The target is the citrate lyase acyl carrier protein from Bacillota.

Target sequence: MKLIRNGTCGSLQSNDCLVKVSKNSSNENKIIIESIVKEEFGEEIQEVIVNKLNELDIESCIVEIEDKGALNFTISARVETAIRRAI

Starting binder, a 67-residue minibinder: RPRRRRSRTEREAAQLFKAFTKLYDEMPDILTEDQWDEALNMFLDLAQSGEITDEDAVIEMLERIIQ

Modelled complex:
């Protein structure tokens, strides 16, 4: 699947995250994480995002996430919705 | 250290989210994008609190938003 526009989902409220996705000029995914728990959970957040991109068969996008303590299923759902809006 | 986890609850929420996305895929015009945001926010709130437990509950939630 390829992105044809930008997509956004989420909010900066407590226990939520704001996800923005866009086209990447490179033939790879780029994941940019800002999170209040980045030092402890940054690798887990990245794994959740990578797993969702693989599930959706996305091979080239930029995912930007601002996380305010979202649970993994919330991150996964926000990423999927943002992608669905961009394809 | 994992984040706050109820690993069974997370698996149940993932399964229930698939029901949500299936309806979105089959009937994308049934809701506006604002209504889909409302439905998604309600789903995430209920799943996080542990109040959503099966696909019938997801369907009932979506039906209330539609009408």
């Amino acid at each position: 699947m390829k992105l044809i526009r930008n997509g956004t989902c989420g909010s900066l409220q407590s226990n939520d995250c704001l996800v923005k996705v866009s086209k990447n000029s490179s033939n790879e995914n780029k994941i940019i994480i800002e999170s209040i728990v980045k030092e402890e959970f940054g690798e887990e957040i990245q794994e959740v995002i990578v797993n969702k991109l693989n599930e959706l068969d996305i091979e080239s996008c930029i995912v930007e996430i601002e996380d305010k303590g979202a649970l993994n299923f919330t991150i996964s759902a926000r990423v999927e919705t943002a992608i669905r809006r961009a394809i | 250290r994992p984040r706050r986890r109820r690993s069974r609850t997370e698996r149940e929420a993932a399964q229930l989210f698939k029901a949500f996305t299936k309806l979105y895929d089959e009937m994308p015009d049934i809701l506006t994008e604002d209504q889909w945001d409302e439905a998604l926010n309600m789903f995430l709130d209920l799943a996080q609190s542990g109040e959503i437990t099966d696909e019938d509950a997801v369907i009932e939630m979506l039906e209330r938003i539609i009408q």

All structures and binding effects reported here are computed with a model, and none has been measured.

The predicted effect of E10A combined with L44H on binding is strongly negative, so the starting design remains the baseline. In that baseline, E10 on the binder's helix 1 lies against the target's F73, while L44 on helix 2 sits among the target's F73, T74 and R78. The mutant has no reliably modelled pose, so its new contacts cannot be read. Histidine is more polar than leucine and probably suits this largely nonpolar contact less well, although the pair alone does not show which substitution does the damage.

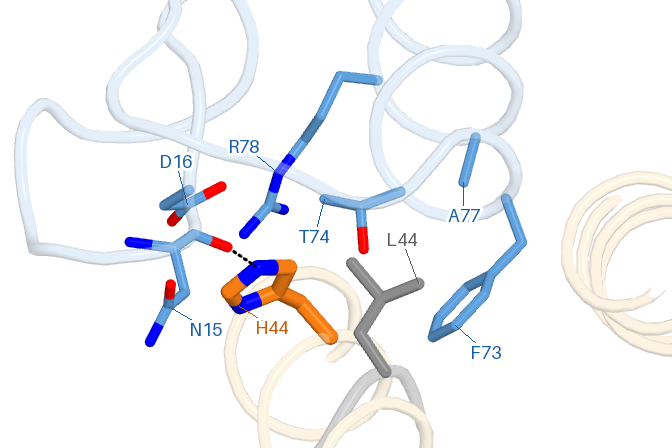
Close-up of L44H, with the old side chain in gray, the new one in orange and target residues N15, D16, F73, T74, A77 and R78 in blue. Each close-up shows one of several predicted models, with close polar atoms joined by dashes; the description keeps to bonds found in a majority of the models.

According to the structural model, D25Q together with D37Y greatly decreases predicted binding to the target, and the baseline is kept. D25 on helix 1 forms a salt bridge with the target's R84, and D37 on helix 2 forms one with the target's R85. Glutamine and tyrosine are both uncharged, so neither can replace the salt bridge it removes. That loss likely explains the result, though the mutant's own pose is too uncertain to confirm it, and the two positions are not separated.

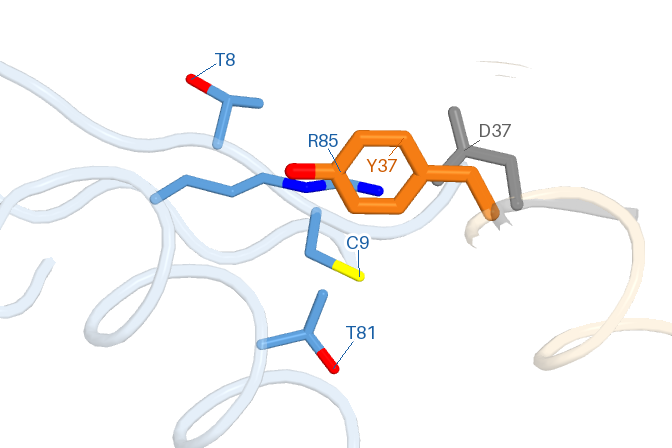
Close-up of D37Y, with the mutant laid onto the earlier design's pose and target residues T8, C9, T81 and R85 drawn.

For R1K, the predicted consequence for complex formation with the target is no real difference, and the baseline stays as it is. R1 lies in the loop at the start of the binder and only grazes the target's E44; K1 has no lasting contact with the target. The substitution keeps the positive charge, and the original contact is marginal, so there is probably little to lose here.

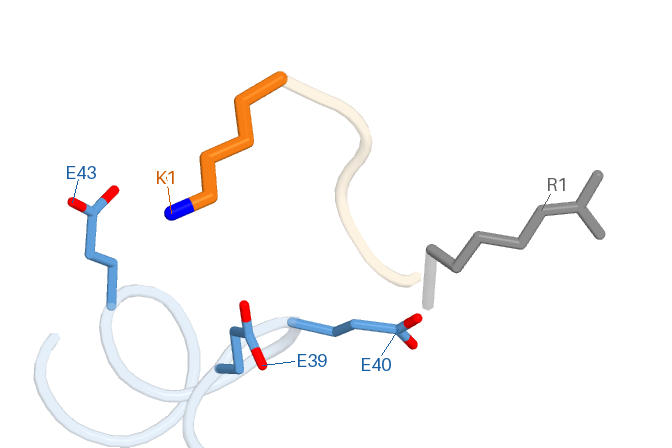
Close-up of R1K, with the old binder laid onto the new pose and target residues E39, E40 and E43 drawn.

In the mutant carrying R3P and Q48E, the binder's predicted hold on the target is essentially unchanged, and the baseline is not replaced. R3, in the N-terminal loop, rests against the target's F41, and P3 loses that contact. Q48 on helix 2 lies against the target's L71, and E48 does the same. The F41 contact seems to contribute little, although a paired test could hide two small effects that cancel.

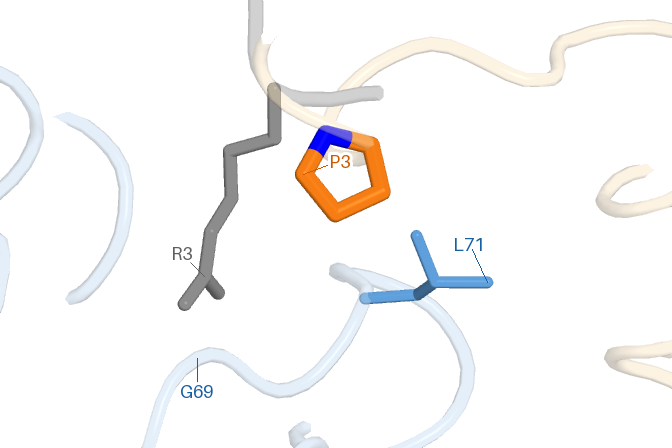
Close-up of R3P, with the old binder laid onto the new pose and target residues G69 and L71 drawn.

Of the baseline and the R4P mutant, neither is predicted to be the better binder, so the baseline carries on. Position 4 is at the beginning of helix 1, where R4 makes only slight contact with the target's L71. P4 makes the same slight contact. Proline removes a positive charge, but with no acidic target residue in contact here, that charge probably has little to do.

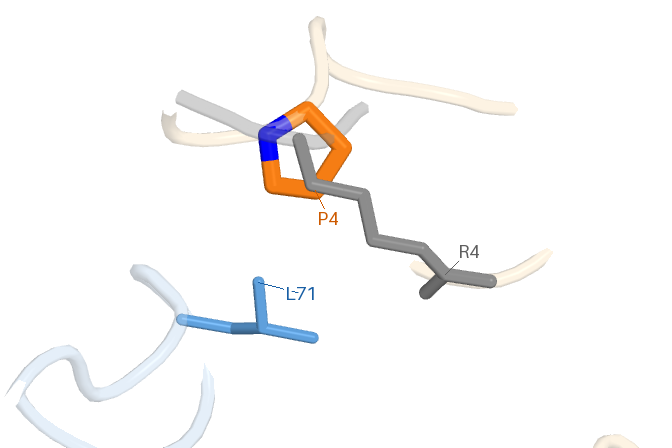
Close-up of R4P, with target residue L71 drawn.

The next mutant combines E10A with Q48H; its predicted hold on the target is neither tighter nor looser, and the baseline is retained. A10 leaves only a light touch on the target's F73, where E10 has a fuller contact. H48 stays against the target's L71, as Q48 does. Alanine is smaller than glutamate, which fits the reduced contact. E10A is evidently tolerated in this pairing, which makes L44H the likelier source of the earlier large loss that the two shared.

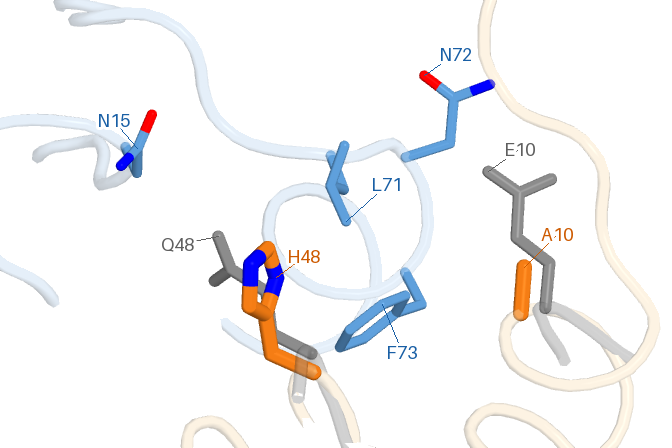
Close-up of Q48H and E10A, with target residues N15, L71, N72 and F73 drawn.

The predicted effect of R3I with E10Q on binding is neutral, and the baseline does not change. I3 merely grazes the target's F41, against which R3 rests more fully. Q10 keeps the contact that E10 makes with the target's F73. Glutamine is close to glutamate in size but has no charge, so a negative charge at position 10 is probably not essential.

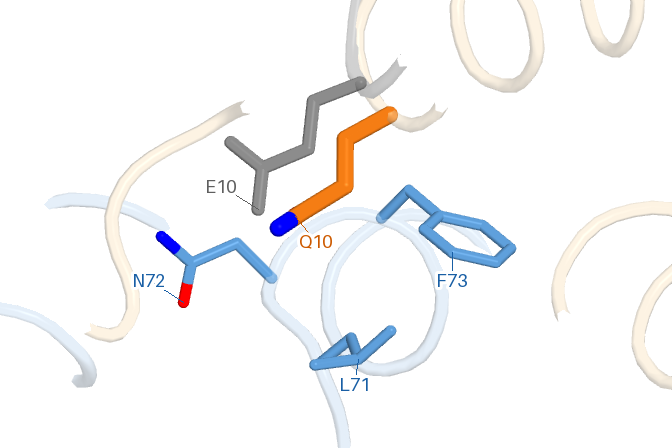
Close-up of E10Q, with target residues L71, N72 and F73 drawn.

According to the structural model, R3P on its own leaves predicted binding to the target unaffected, and the baseline stands. The substitution again removes the contact between the binder's position 3 and the target's F41, this time with nothing else altered. The F41 contact therefore appears dispensable in this baseline, perhaps because it lies in the binder's terminal loop, away from the main helical contacts.

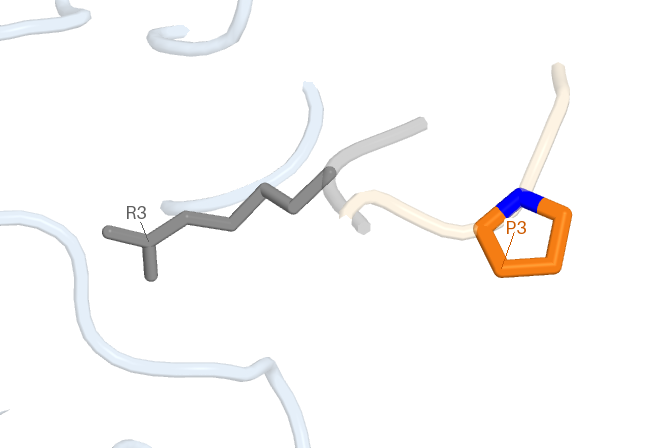
Close-up of R3P, with the old binder laid onto the new pose and no target residue close enough to be drawn.

For E10N with A47V, the predicted consequence for complex formation with the target is a clear gain, and this mutant becomes the new baseline. N10 lightly touches the target's N72 and F73, whereas E10 lies more fully against F73. On helix 2, V47 stays against F73 as A47 does, but with a larger nonpolar side chain. That extra bulk may suit the aromatic ring, but the two substitutions are tested together, so neither can be credited alone.

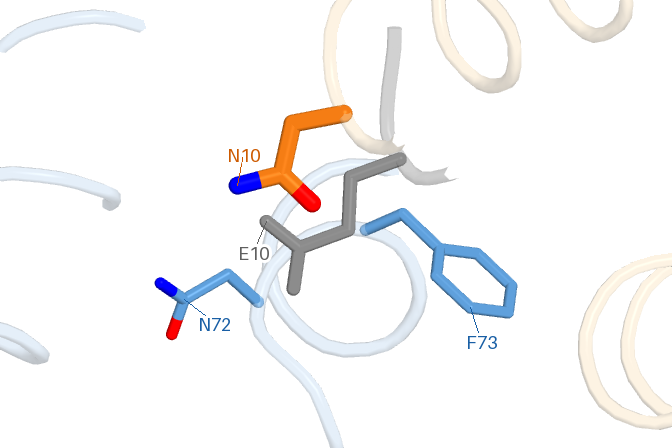
Close-up of E10N, with target residues N72 and F73 drawn.

In the mutant carrying F17L and V47I, the binder's predicted hold on the target is much weaker, so the baseline with N10 and V47 is kept. F17 on helix 1 lies against the target's A77 and E80, and V47 against its F73. No dependable pose is available for the mutant. Leucine is smaller than phenylalanine and lacks its aromatic ring, so it may fill the space beside A77 and E80 less well, but V47I could also contribute.

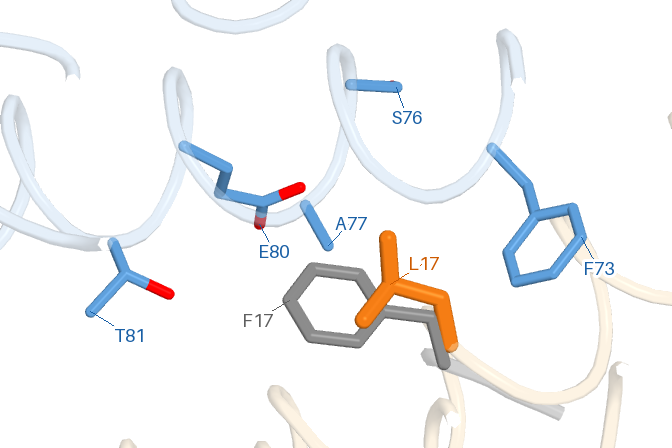
Close-up of F17L, with target residues F73, S76, A77, E80 and T81 drawn.

Of the baseline and the mutant with R4P and A13G, the mutant is predicted to be clearly the better binder, and it becomes the baseline. R4 now touches the target's F41 and E44 lightly, while P4 lightly touches L71 instead. On helix 1, A13 lies against the target's F73, and G13 retains only a trace of that contact. The contacts do not explain the gain. R4P alone makes no difference in the starting design, which points towards A13G or the combination, but the background differs and the question stays open.

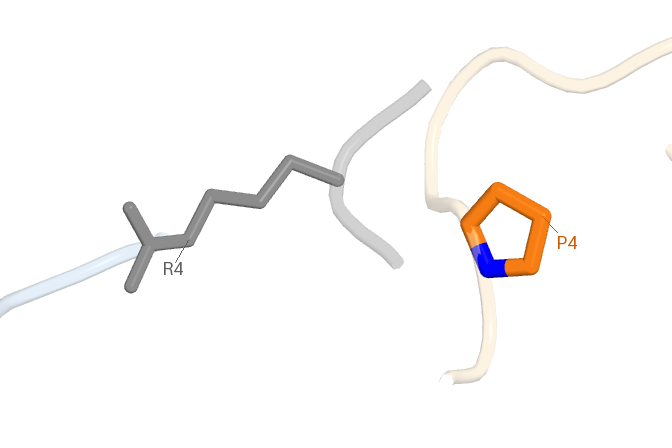
Close-up of R4P, with the old binder laid onto the new pose and no target residue close enough to be drawn.

The next change is L44K alone; its predicted effect is a looser hold on the target, and the baseline remains in place. L44 sits against the target's F73, T74 and R78. K44 keeps T74, reaches D16 and loses both F73 and R78. Other binder residues pick up contacts: T9 with L71, Y24 with R84 and F43 with F73. These do not make up the difference. Lysine's charge is probably a poor match for a spot beside an aromatic ring and a positively charged arginine, even with D16 nearby.

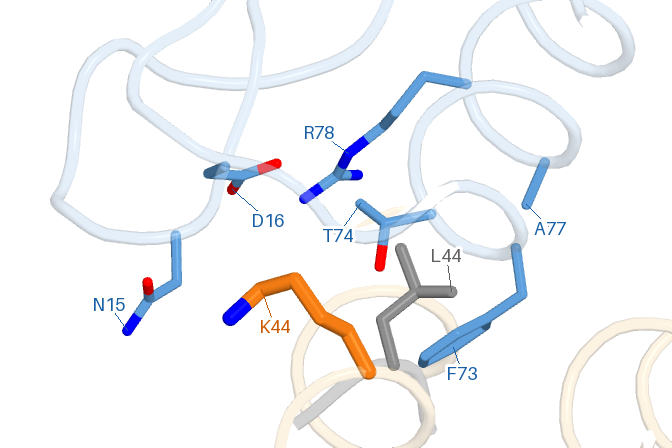
Close-up of L44K, with target residues N15, D16, F73, T74, A77 and R78 drawn.

The predicted effect of E33D on binding is strongly negative, and the baseline is unchanged. E33, on helix 2, has no lasting contact with the target. D33 comes into slight contact with the target's R85, and the binder's Y24 settles against the target's R84. Both side chains are acidic, with aspartate the shorter, and the contacts if anything increase. They offer no explanation for so large a loss.

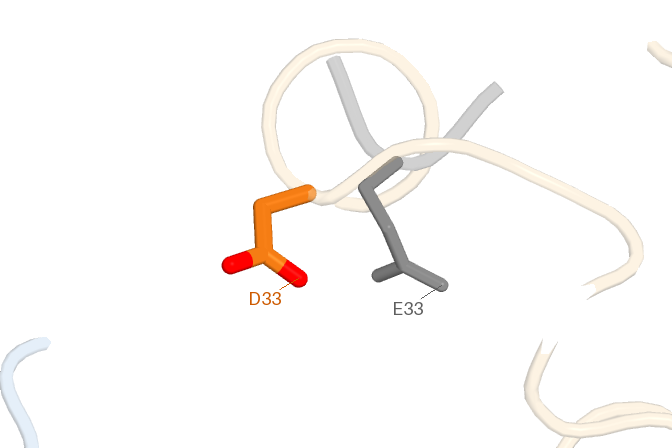
Close-up of E33D, with no target residue close enough to be drawn.

According to the structural model, R11E with W36F greatly decreases predicted binding to the target, and the baseline is retained. Neither R11 on helix 1 nor W36 on helix 2 has a lasting contact with the target. E11 gains none, while F36 comes to rest against the target's T81. The added contact does not prevent the loss, and the interface does not account for it. The pair also leaves open which substitution matters.

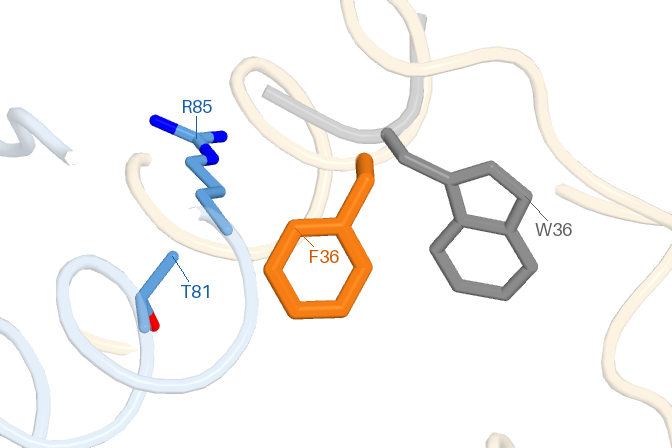
Close-up of W36F, with target residues T81 and R85 drawn.

For T9L, the predicted consequence for complex formation with the target is a clear gain, and the mutant becomes the baseline. T9 on helix 1 lies against the target's F73, whereas L9 lies against L71, where the binder's R6 joins it. Leucine is larger and less polar than threonine, so it likely makes a better nonpolar partner for the target's own leucine. The substitution is made alone, so the gain belongs to it.

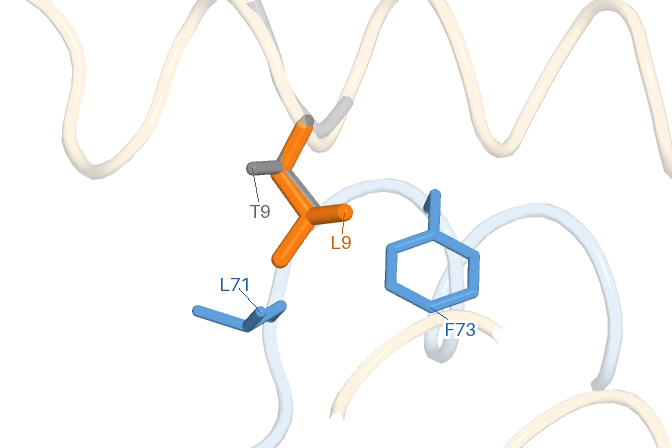
Close-up of T9L, with target residues L71 and F73 drawn.

In the E12L mutant, the binder's predicted hold on the target is clearly stronger, and this becomes the baseline. E12, on helix 1, has no lasting contact with the target, and neither does L12. The substitution exchanges a negative charge for a nonpolar side chain. It is made alone, so the gain is its own, but the contacts do not show where the gain comes from.

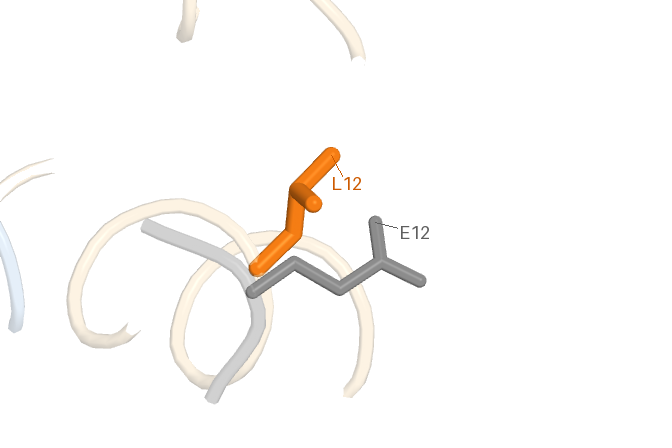
Close-up of E12L, with no target residue close enough to be drawn.

Of the baseline and the mutant with L40Y and L44M, the baseline is predicted to be the better binder by a wide margin, and it is kept. L40 on helix 2 rests against the target's T81, and L44 against its F73, T74 and R78. The mutant cannot be placed with confidence. Tyrosine is much bulkier than leucine and may not fit beside T81, while methionine stays nonpolar but has a different shape. The effects of the two are not separated.

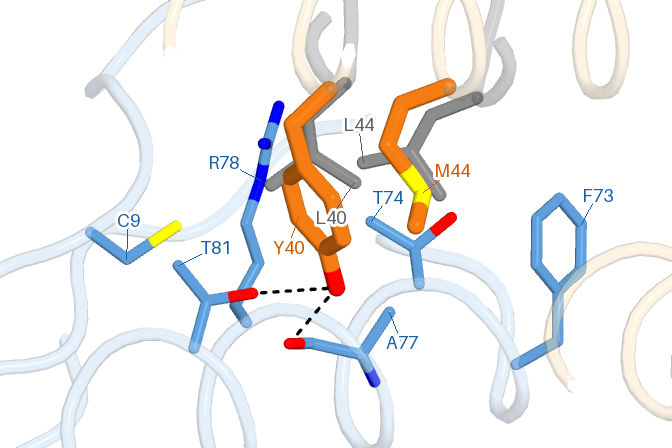
Close-up of L44M and L40Y, with target residues C9, F73, T74, A77, R78 and T81 drawn.

The next change is T21H; its predicted effect is a looser hold on the target, and the baseline stays. T21 on helix 1 lies against the target's R84. H21 keeps that contact and adds a hydrogen bond to the same arginine. On contacts alone the mutant looks at least as good, so they do not explain the loss. Histidine's greater bulk may carry a cost that the contacts do not reveal.

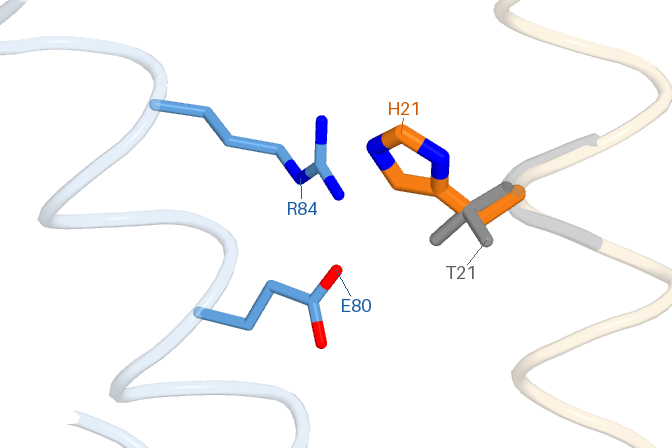
Close-up of T21H, with target residues E80 and R84 drawn.

The predicted effect of N41D with L46G on binding is neutral, and the baseline is not replaced. N41 on helix 2 hydrogen-bonds to the target's R78, and D41 forms a salt bridge with it instead. L46 has no lasting contact with the target, and nor does G46. Aspartate's negative charge suits an arginine, yet no net benefit appears. The altered partner at position 46 could be masking one.

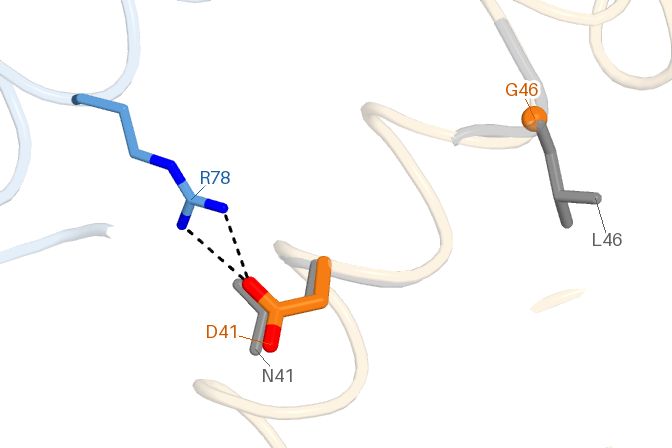
Close-up of N41D and L46G, with target residue R78 drawn.

The best design overall is the baseline that includes E12L. It differs from the starting binder by R4P, T9L, E10N, E12L, A13G and A47V, and is predicted to bind far better than that starting point.

Final binder sequence: RPRPRRSRLNRLGAQLFKAFTKLYDEMPDILTEDQWDEALNMFLDLVQSGEITDEDAVIEMLERIIQ

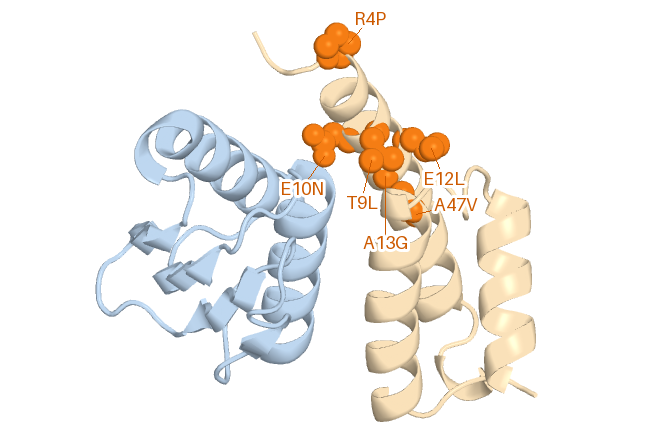
The whole final complex, with the target in pale blue, the binder in pale orange and the side chains that differ from the start shown as orange spheres.

In this final model, N10 hydrogen-bonds to the backbone of the target's N72 and F73, a contact not seen when N10 first appears.

Taken together, the predictions favor a binder that presents two helices to the target, with nonpolar side chains around L71 and F73 and acidic ones facing the arginines. Position 44 is the most consistent case: leucine is preferred to lysine when tested alone, and the histidine and methionine mutants also lose, though each carries a second substitution. Position 9 favors leucine over threonine, against L71. Valine at 47 belongs to a favorable pair and lies against F73; isoleucine there appears only in a losing pair with F17L. Keeping F17 beside A77 and E80, and L40 beside T81, is the cautious choice, since neither is tested alone.

D25 and D37 pair with the target's R84 and R85, and removing both charges together is predicted to be very costly. At position 41, either asparagine or aspartate appears acceptable opposite R78. Asparagine at 10 is part of a favorable pair, while alanine and glutamine are tolerated there in neutral ones. Position 48 accepts glutamine, glutamate or histidine against L71, and positions 1, 3 and 4 tolerate change with little consequence.

The predictions advise against a charged side chain at 44, histidine at 21 and aspartate at 33. They also favor leucine at 12, while glycine at 13 comes only from a favorable pair. Several of these effects, notably at 12, 21 and 33, are not explained by contacts with the target, so a residue that appears idle at the interface is not necessarily free to change.